The target is a nuclear transport factor 2 family protein from Arthrobacter.

Target sequence: MIALTEPAGCGNAPRQLVIRDLVLALAEVDGPRLRELLDEEVRWDLAGAGMIEGISQLTGRLSGQGDVAAIELASILTHGREGSADGVLAFRNGRRQAFCHVLRFASTVKTAKVTEMRSYLVDLPG

Starting nanobody, numbered sequentially along the chain: QVQLVESGGGLVQPGGSLRLSCAASGFTDDYNPMGWFRQDPGKEREFVAALSPLLGRTAYADSVKGRFTISRDNAKNTLYLQMNNPKPEDTAVYYCARGFRLLNGKPKDGDVYWGQGTQVTVSS

Here is the predicted structure of the unmutated complex.
């Protein structure tokens, strides 16, 4: 089970819970859960690496990153159709990575899928 | 193999101070939060404070905010609870804990490891 830390204020709204679930699903590379949360043709702008289109290419890229042991969220923010989450990942091999995901949902409806994601992933010194 | 050992409990007067310590061993791969809980006889354990291992973020129960401070010494692998201005309501057995998750700043889930506890008594 991935260790998970989330500060107060990050679970007060339904969309924040969705974003937490997305961060966890990304770390687990949980294909079925990702298809529930992301549009099939999601556009993933991975800063420094280019645009990745569609869930299949997204999951392929995630599978190459290694096993996540822990997530520490710093914040989850929501406004309208947009949201964000930032924090730190620790991998089982000891590698650490700061992350920020900025998200755009298809609509303000609670069940709307994410259609765009911009990610900033920064390797941290050991 | 994993072990948590609390110390530093005892009798303290209201308005005084006391520092609890928790020595940990065998936790080389655990990225879960570490923290303190307390228990009055006949009641459930209640959360007191937690510290996240990667970002060093803290969370406190409302009843102790501004009075208690959680900290750690990585060199000694030791977690501390500094108890300033204690009140009679703070009387309890204090437990060091590790392995729980923090969701929205509150402890949830996890395979929690517990110490044996240390008694703190605040004179009335």
């Amino acid at each position: 089970m991935i260790a998970l830390t989330e500060p107060a204020g990050c679970g007060n709204a339904p969309r924040q819970l969705v974003i937490r679930d997305l961060v966890l699903a990304l770390a687990e590379v949980d294909g079925p859960r990702l298809r529930e949360l992301l549009d099939e043709e999601v556009r993933w702008d991975l800063a420094g690496a280019g645009m990745i289109e569609g869930i299949s290419q997204l999951t392929g890229r995630l599978s190459g990153q290694g096993d996540v042991a822990a997530i520490e969220l710093a914040s989850i923010l929501t406004h309208g159709r947009e949201g964000s989450a930032d924090g730190v990942l620790a991998f089982r091999n000891g590698r650490r990575q700061a992350f920020c995901h900025v998200l755009r949902f298809a609509s303000t409806v609670k069940t709307a899928k994410v259609t765009e994601m911009r990610s900033y992933l920064v390797d941290l010194p050991g | 193999q994993v072990q948590l050992v609390e110390s530093g409990g005892g009798l303290v007067q209201p308005g005084g101070s006391l520092r609890l310590s928790c020595a940990a061993s065998g936790f080389t791969d655990d990225y879960n939060p570490m923290g303190w809980f307390r228990q009055d006889p006949g009641k459930e354990r209640e959360f007191v404070a937690a510290l996240s291992p990667l970002l060093g973020r803290t969370a406190y129960a409302d009843s102790v905010k501004g009075r208690f401070t959680i900290s750690r010494d990585n060199a000694k692998n030791t977690l501390y609870l500094q108890m300033n201005n204690p009140k009679p309501e703070d009387t309890a057995v204090y437990y060091c804990a590790r392995g729980f998750r923090l969701l929205n700043g509150k402890p949830k889930d996890g395979d929690v490891y517990w110490g044996q506890g240390t008694q703190v008594t605040v004179s009335s």

All structures and changes in binding described here are computed, and none has been tested by experiment.

The first variant, L54G in CDR2, is predicted to bind much more weakly than the starting nanobody, which remains the baseline. L54 rests against target E72 and A90, and its backbone hydrogen-bonds to E72. With glycine, the nanobody cannot be placed reliably on the target. Losing the nonpolar side chain probably removes an anchor and may also loosen the loop.

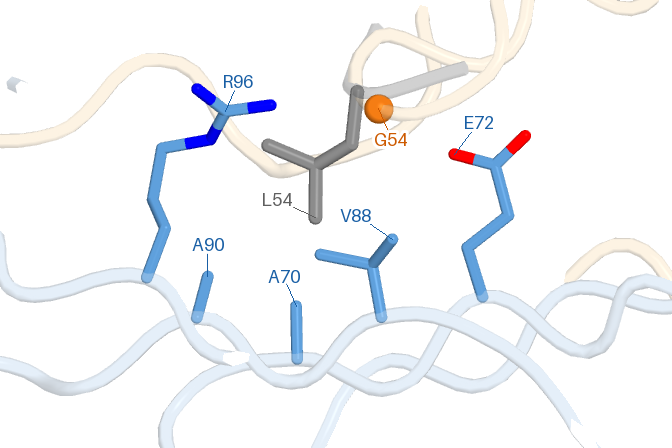
L54G beside target A70, E72, V88, A90 and R96, with the old side chain in gray, the new one in orange and target residues in blue. Throughout, dashed lines are the polar contacts of just the one model drawn; a bond that most other predictions lack is treated as absent in the text.

G105I, in CDR3, is predicted to weaken binding. G105 forms a backbone-to-backbone hydrogen bond with target E6, whereas isoleucine makes no consistent contact. The nanobody shifts, bringing its L103 against target A8 but costing R101 its contacts with target M1 and I2, and S52 its contact with target T5. A β-branched residue may be unable to adopt the backbone shape that glycine takes here.

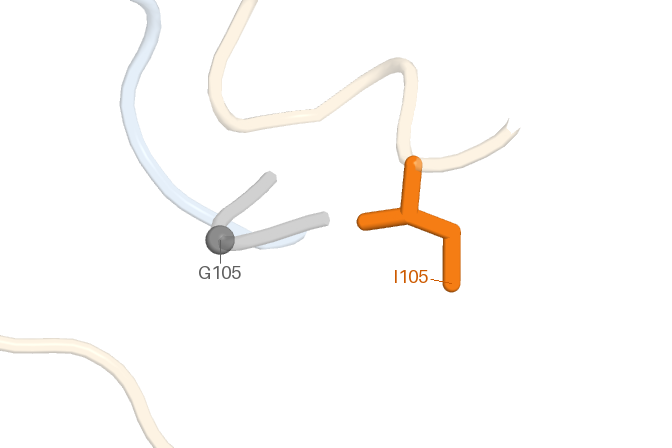
G105I, with the old binder superimposed on the new pose and no target residue near enough to draw.

The CDR3 variant G110R is predicted to bind more weakly than the baseline. G110 only grazes target M1, and arginine finds no lasting partner. Nanobody N104 gains contacts with target G9 and C10, so the contacts do not explain the decline.

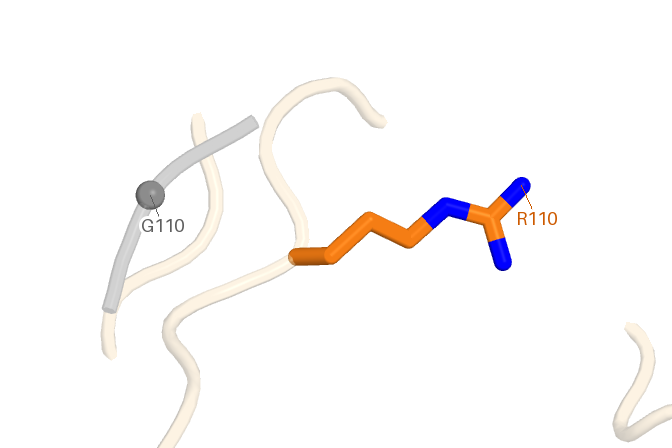
G110R, with the old binder overlaid on the new pose and no target residue within drawing range.

In CDR1, P33R is predicted to weaken binding. Proline makes marginal contact with target T5, while arginine reaches the backbone of target E6 and hydrogen-bonds to it. The nanobody moves, however, and its S52 loses contact with target T5, as does R101 with target M1 and I2. Accommodating the long side chain seems to cost more than the new bond returns.

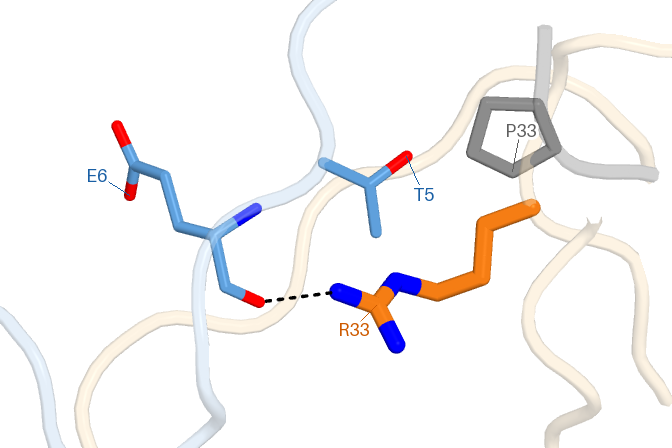
P33R with target T5 and E6.

The L55G variant is predicted to bind far more weakly. In the baseline, this CDR2 leucine lies against target E72, A74 and V88 and hydrogen-bonds to E72 through its backbone. The glycine variant yields no dependable model of the complex. Glycine could in principle still form the backbone bond, which suggests that the side chain's fit against the small nonpolar target residues matters.

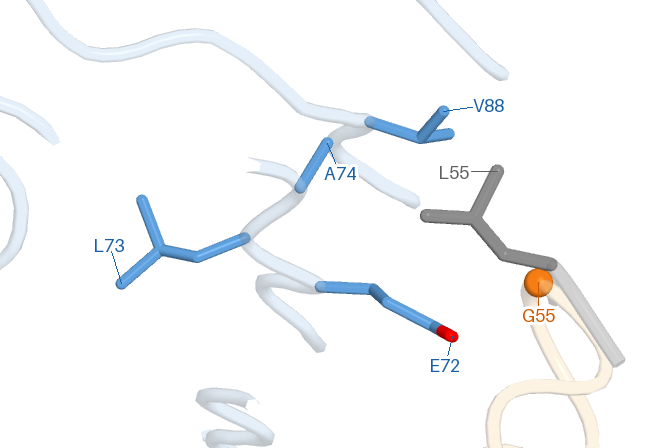
L55G with target E72, L73, A74 and V88.

L103V, in CDR3, is predicted to weaken binding sharply. L103 makes a hydrophobic contact with target L4, and with valine the bound arrangement becomes uncertain. Valine is also nonpolar, but it is shorter and branches closer to the backbone. It may fall short of target L4 or disturb the neighboring nanobody residues that pair with the target's main chain.

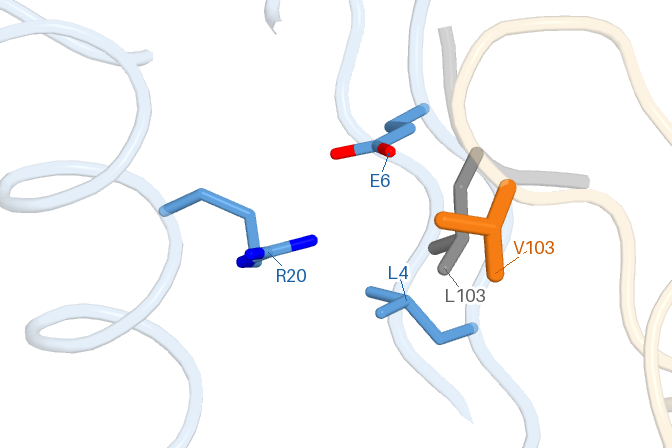
L103V with target L4, E6 and R20.

With N32I in CDR1, the nanobody is predicted to bind more weakly. Asparagine contacts target A3, whereas isoleucine meets target A69. Nanobody Y31 gains hydrogen bonds to the backbone of target F91 and R92, and P33 reaches target A3. In exchange, Y31 leaves target A70, and S52 loses both its contact with target T5 and its hydrogen bond to target E72. The bulkier nonpolar residue appears to favor CDR1 contacts at the expense of CDR2.

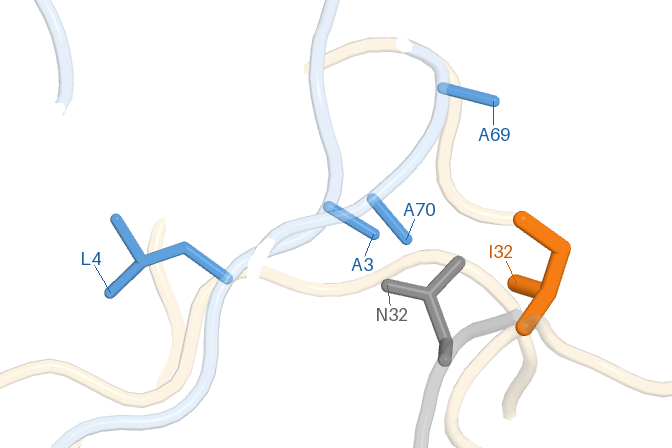
N32I with target A3, L4, A69 and A70.

R57T, in CDR2, is predicted to strengthen binding and becomes the new baseline. Arginine contacts only target A74. Threonine instead sits against target T5 and P7 and hydrogen-bonds to target E72 through both its backbone and its side chain. Nanobody S52 also gains a hydrogen bond to target T5, and N104 gains bonds to the backbone of target C10 and G11. A short hydroxyl-bearing residue seems better placed to engage this glutamate than the long arginine, despite arginine's complementary charge.

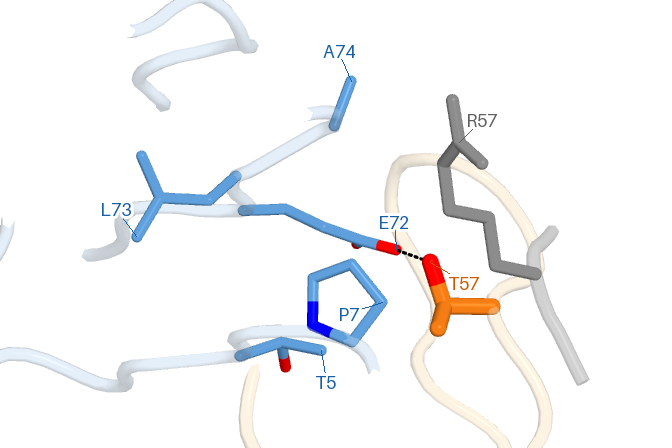
R57T with target T5, P7, E72, L73 and A74.

Added to R57T, the CDR2 mutation S52G is predicted to strengthen binding, and the baseline now carries both. Serine hydrogen-bonds to target T5 and E72, while glycine only brushes them. Nanobody P53 now meets target T5, and L54 extends its contacts to target A70 and I71, although T57 leaves target T5 and R101 leaves target M1 and I2. Removing the side chain plausibly lets CDR2 settle closer, and the improved packing may outweigh the lost hydrogen bonds.

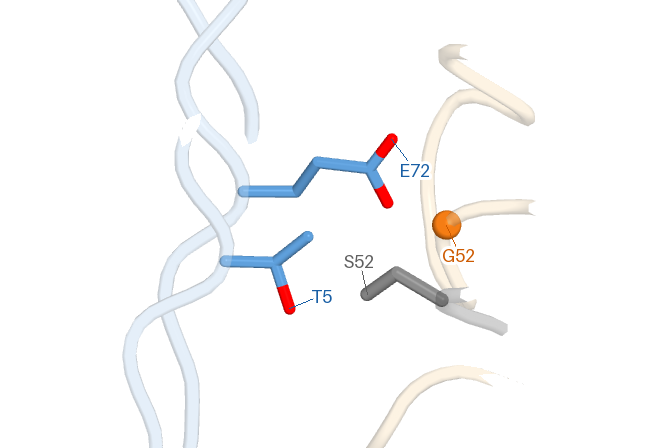
S52G with target T5 and E72.

L54A is predicted to bind more weakly than this R57T+S52G baseline. L54 now spans target A70, I71, E72, V88 and A90. Alanine retains only the contact and backbone hydrogen bond with E72. Nanobody P53 and L55 also lose their respective contacts with target T5 and G87, while T57 and R101 recover earlier ones. Together with the glycine result, this suggests that position 54 needs enough bulk to cover a mostly nonpolar patch.

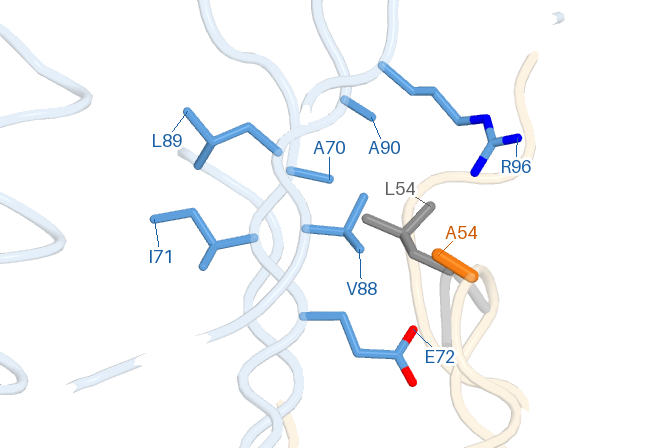
L54A with target A70, I71, E72, V88, L89, A90 and R96.

L54W leaves predicted binding essentially unchanged, and leucine is kept. Tryptophan preserves all of leucine's contacts and adds target L89 and R96. Elsewhere there are gains, including a backbone hydrogen bond from nanobody L102 to target L4, and losses, including the bond from nanobody G56 to target E72. The patch appears to have room for a large ring, but the wider coverage brings no net benefit.

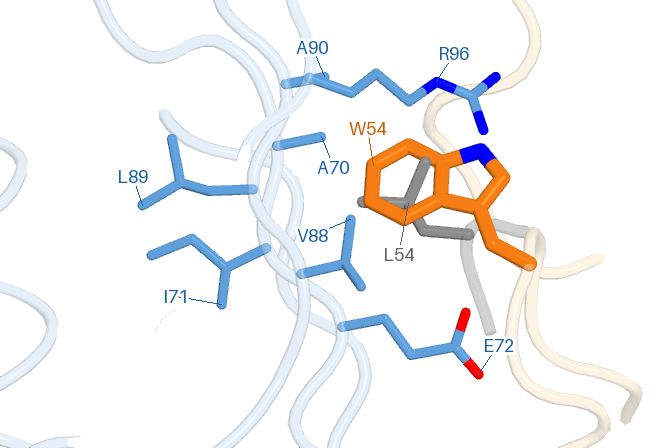
L54W with target A70, I71, E72, V88, L89, A90 and R96.

The P33N variant is predicted to bind about as tightly as the baseline and is not carried forward. Where proline hardly reaches target T5, asparagine lies against it and hydrogen-bonds both to it and to the backbone of target L4. Nanobody T57 and R101 regain contacts, but P53 loses target T5 and L54 loses target I71. A compact polar residue seems to fit where arginine does not, with its gains offset in CDR2.

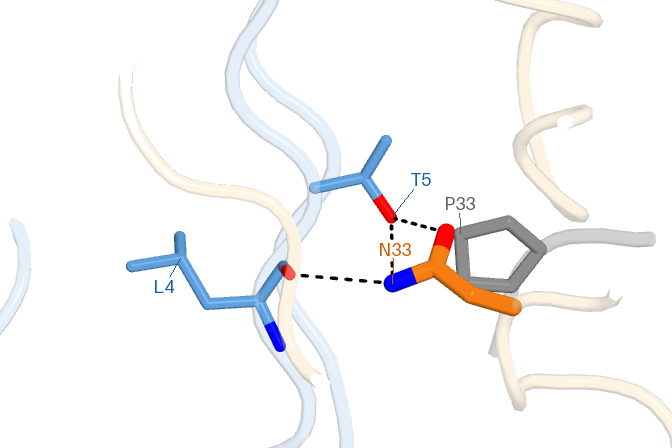
P33N with target L4 and T5.

L102H, in CDR3, is predicted to weaken binding greatly. Leucine rests on target T5 and pairs its backbone with that of target E6. Histidine contacts and hydrogen-bonds to E6, but those original interactions disappear. Nanobody L103 moves from target L4 to T5, and N104 loses its own main-chain pairing with E6. The polar ring probably pulls CDR3 out of alignment with the target's N-terminal segment.

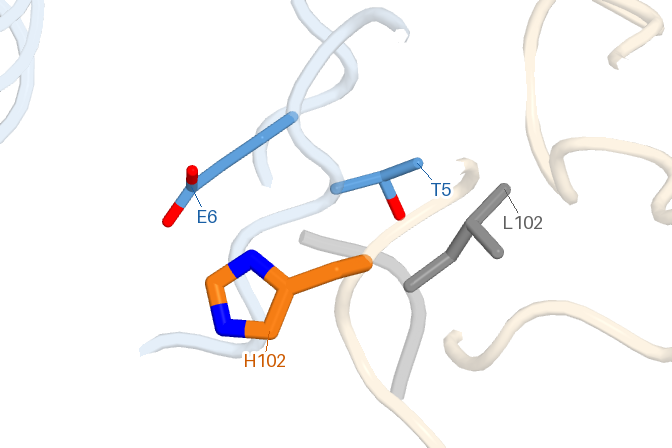
L102H with target T5 and E6.

N32T has no appreciable effect on predicted binding, so the baseline stands. Asparagine and threonine both make only glancing contact with target A3, and nanobody T57 loses its contact with target P7. This peripheral position appears to accept another small polar residue more readily than isoleucine.

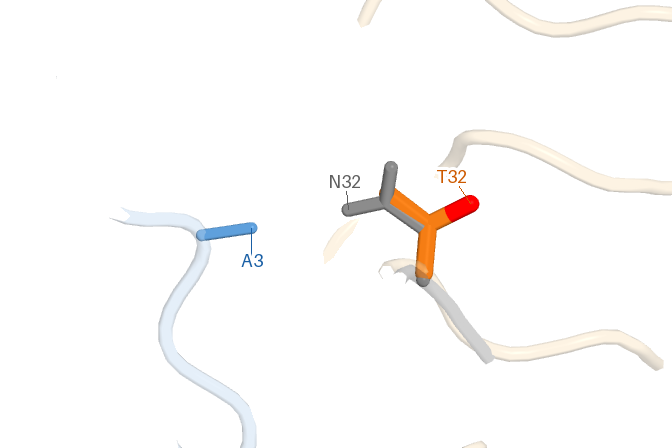
N32T with target A3.

The nanobody carrying G52K is predicted to bind much more weakly. Lysine presses against target T5 but forms no salt bridge with nearby target E72. Nanobody P53, L54 and L55 lose their contacts with target T5, I71 and G87, respectively, while D111 picks up target M1. Glycine is favored over both serine and lysine, consistent with a tight space in which a side chain holds CDR2 away from the target.

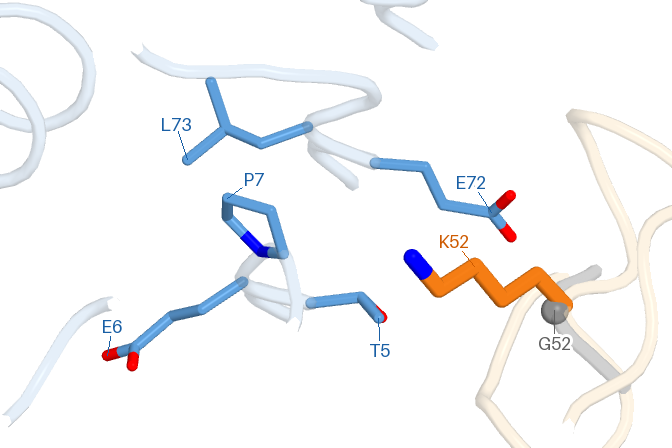
G52K with target T5, E6, P7, E72 and L73.

G105N is predicted to weaken binding. Asparagine keeps glycine's backbone hydrogen bond with target E6 and adds a contact with target A8. Nanobody R101 regains target M1 and I2, and T57 exchanges its packing against target E72 for T5, while P53 and L54 lose target T5 and I71. Since isoleucine is also unfavorable, a side chain here may strain the loop or nudge the nanobody, even when the backbone bond survives.

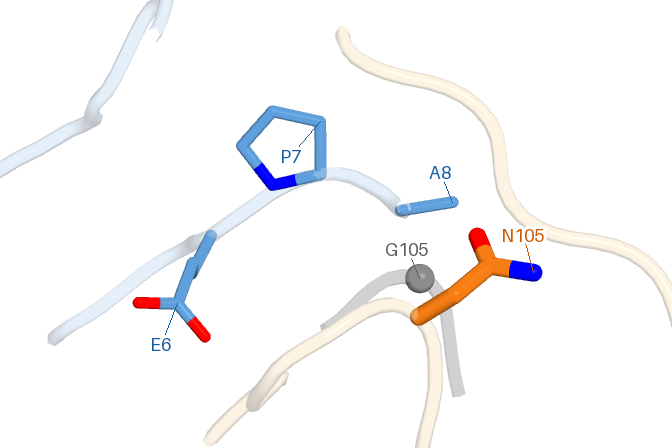
G105N with target E6, P7 and A8.

The L55F variant is predicted to bind more weakly, and the baseline is retained. Phenylalanine keeps leucine's backbone hydrogen bond to target E72 and its contacts with target E72, A74 and V88, but loses G87. Nanobody T57, L103 and G105 gain interactions with target L73, E6 and P7, respectively, so the contacts alone do not account for the result. The flat ring may fit this surface less closely than leucine does.

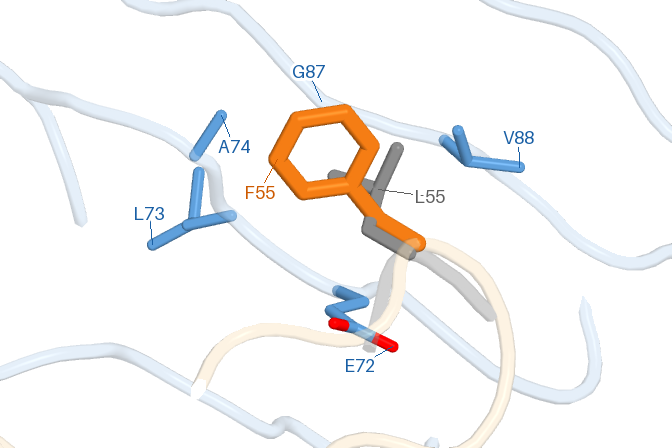
L55F with target E72, L73, A74, G87 and V88.

The best design overall is R57T+S52G, which is predicted to bind much more tightly than the starting nanobody and has a confidently modeled interface.

Final sequence: QVQLVESGGGLVQPGGSLRLSCAASGFTDDYNPMGWFRQDPGKEREFVAALGPLLGTTAYADSVKGRFTISRDNAKNTLYLQMNNPKPEDTAVYYCARGFRLLNGKPKDGDVYWGQGTQVTVSS

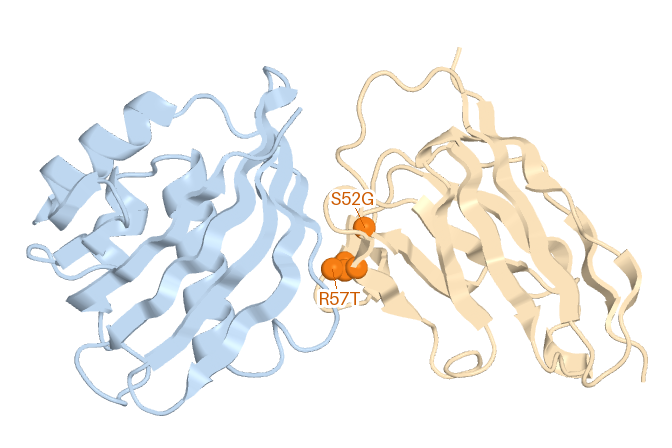
The final complex, with the target in pale blue, the nanobody in pale orange and the mutated positions shown as orange spheres.

The predictions favor a binder that holds two parts of this target. One is the strand surface from A69 to A74 and G87 to A90, where target E72 accepts backbone hydrogen bonds from nanobody residues 54 to 57. Here the models favor glycine at 52, leucine or tryptophan at 54, leucine at 55 and threonine at 57, whose hydroxyl also bonds to E72. Nanobody Y31 covers the adjoining target alanines, although it is never varied.

The other is the target's N-terminal strand and loop, from L4 to N12. Leucines at nanobody positions 102 and 103 cover target T5 and L4, and the backbones of L102, N104 and G105 pair with target E6. Glycine is preferred at 105, and N104, also never varied, hydrogen-bonds to target G9 through N12.

The predictions argue against shrinking the leucines at 54, 55 or 103, or introducing phenylalanine at 55, histidine at 102, isoleucine at 32 or long basic residues at 33, 52 or 110. Small polar substitutions at 32 and 33 are tolerated without gain. Added contacts alone do not ensure tighter predicted binding, and the favored designs keep CDR2 closely seated and the CDR3 backbone paired with the target.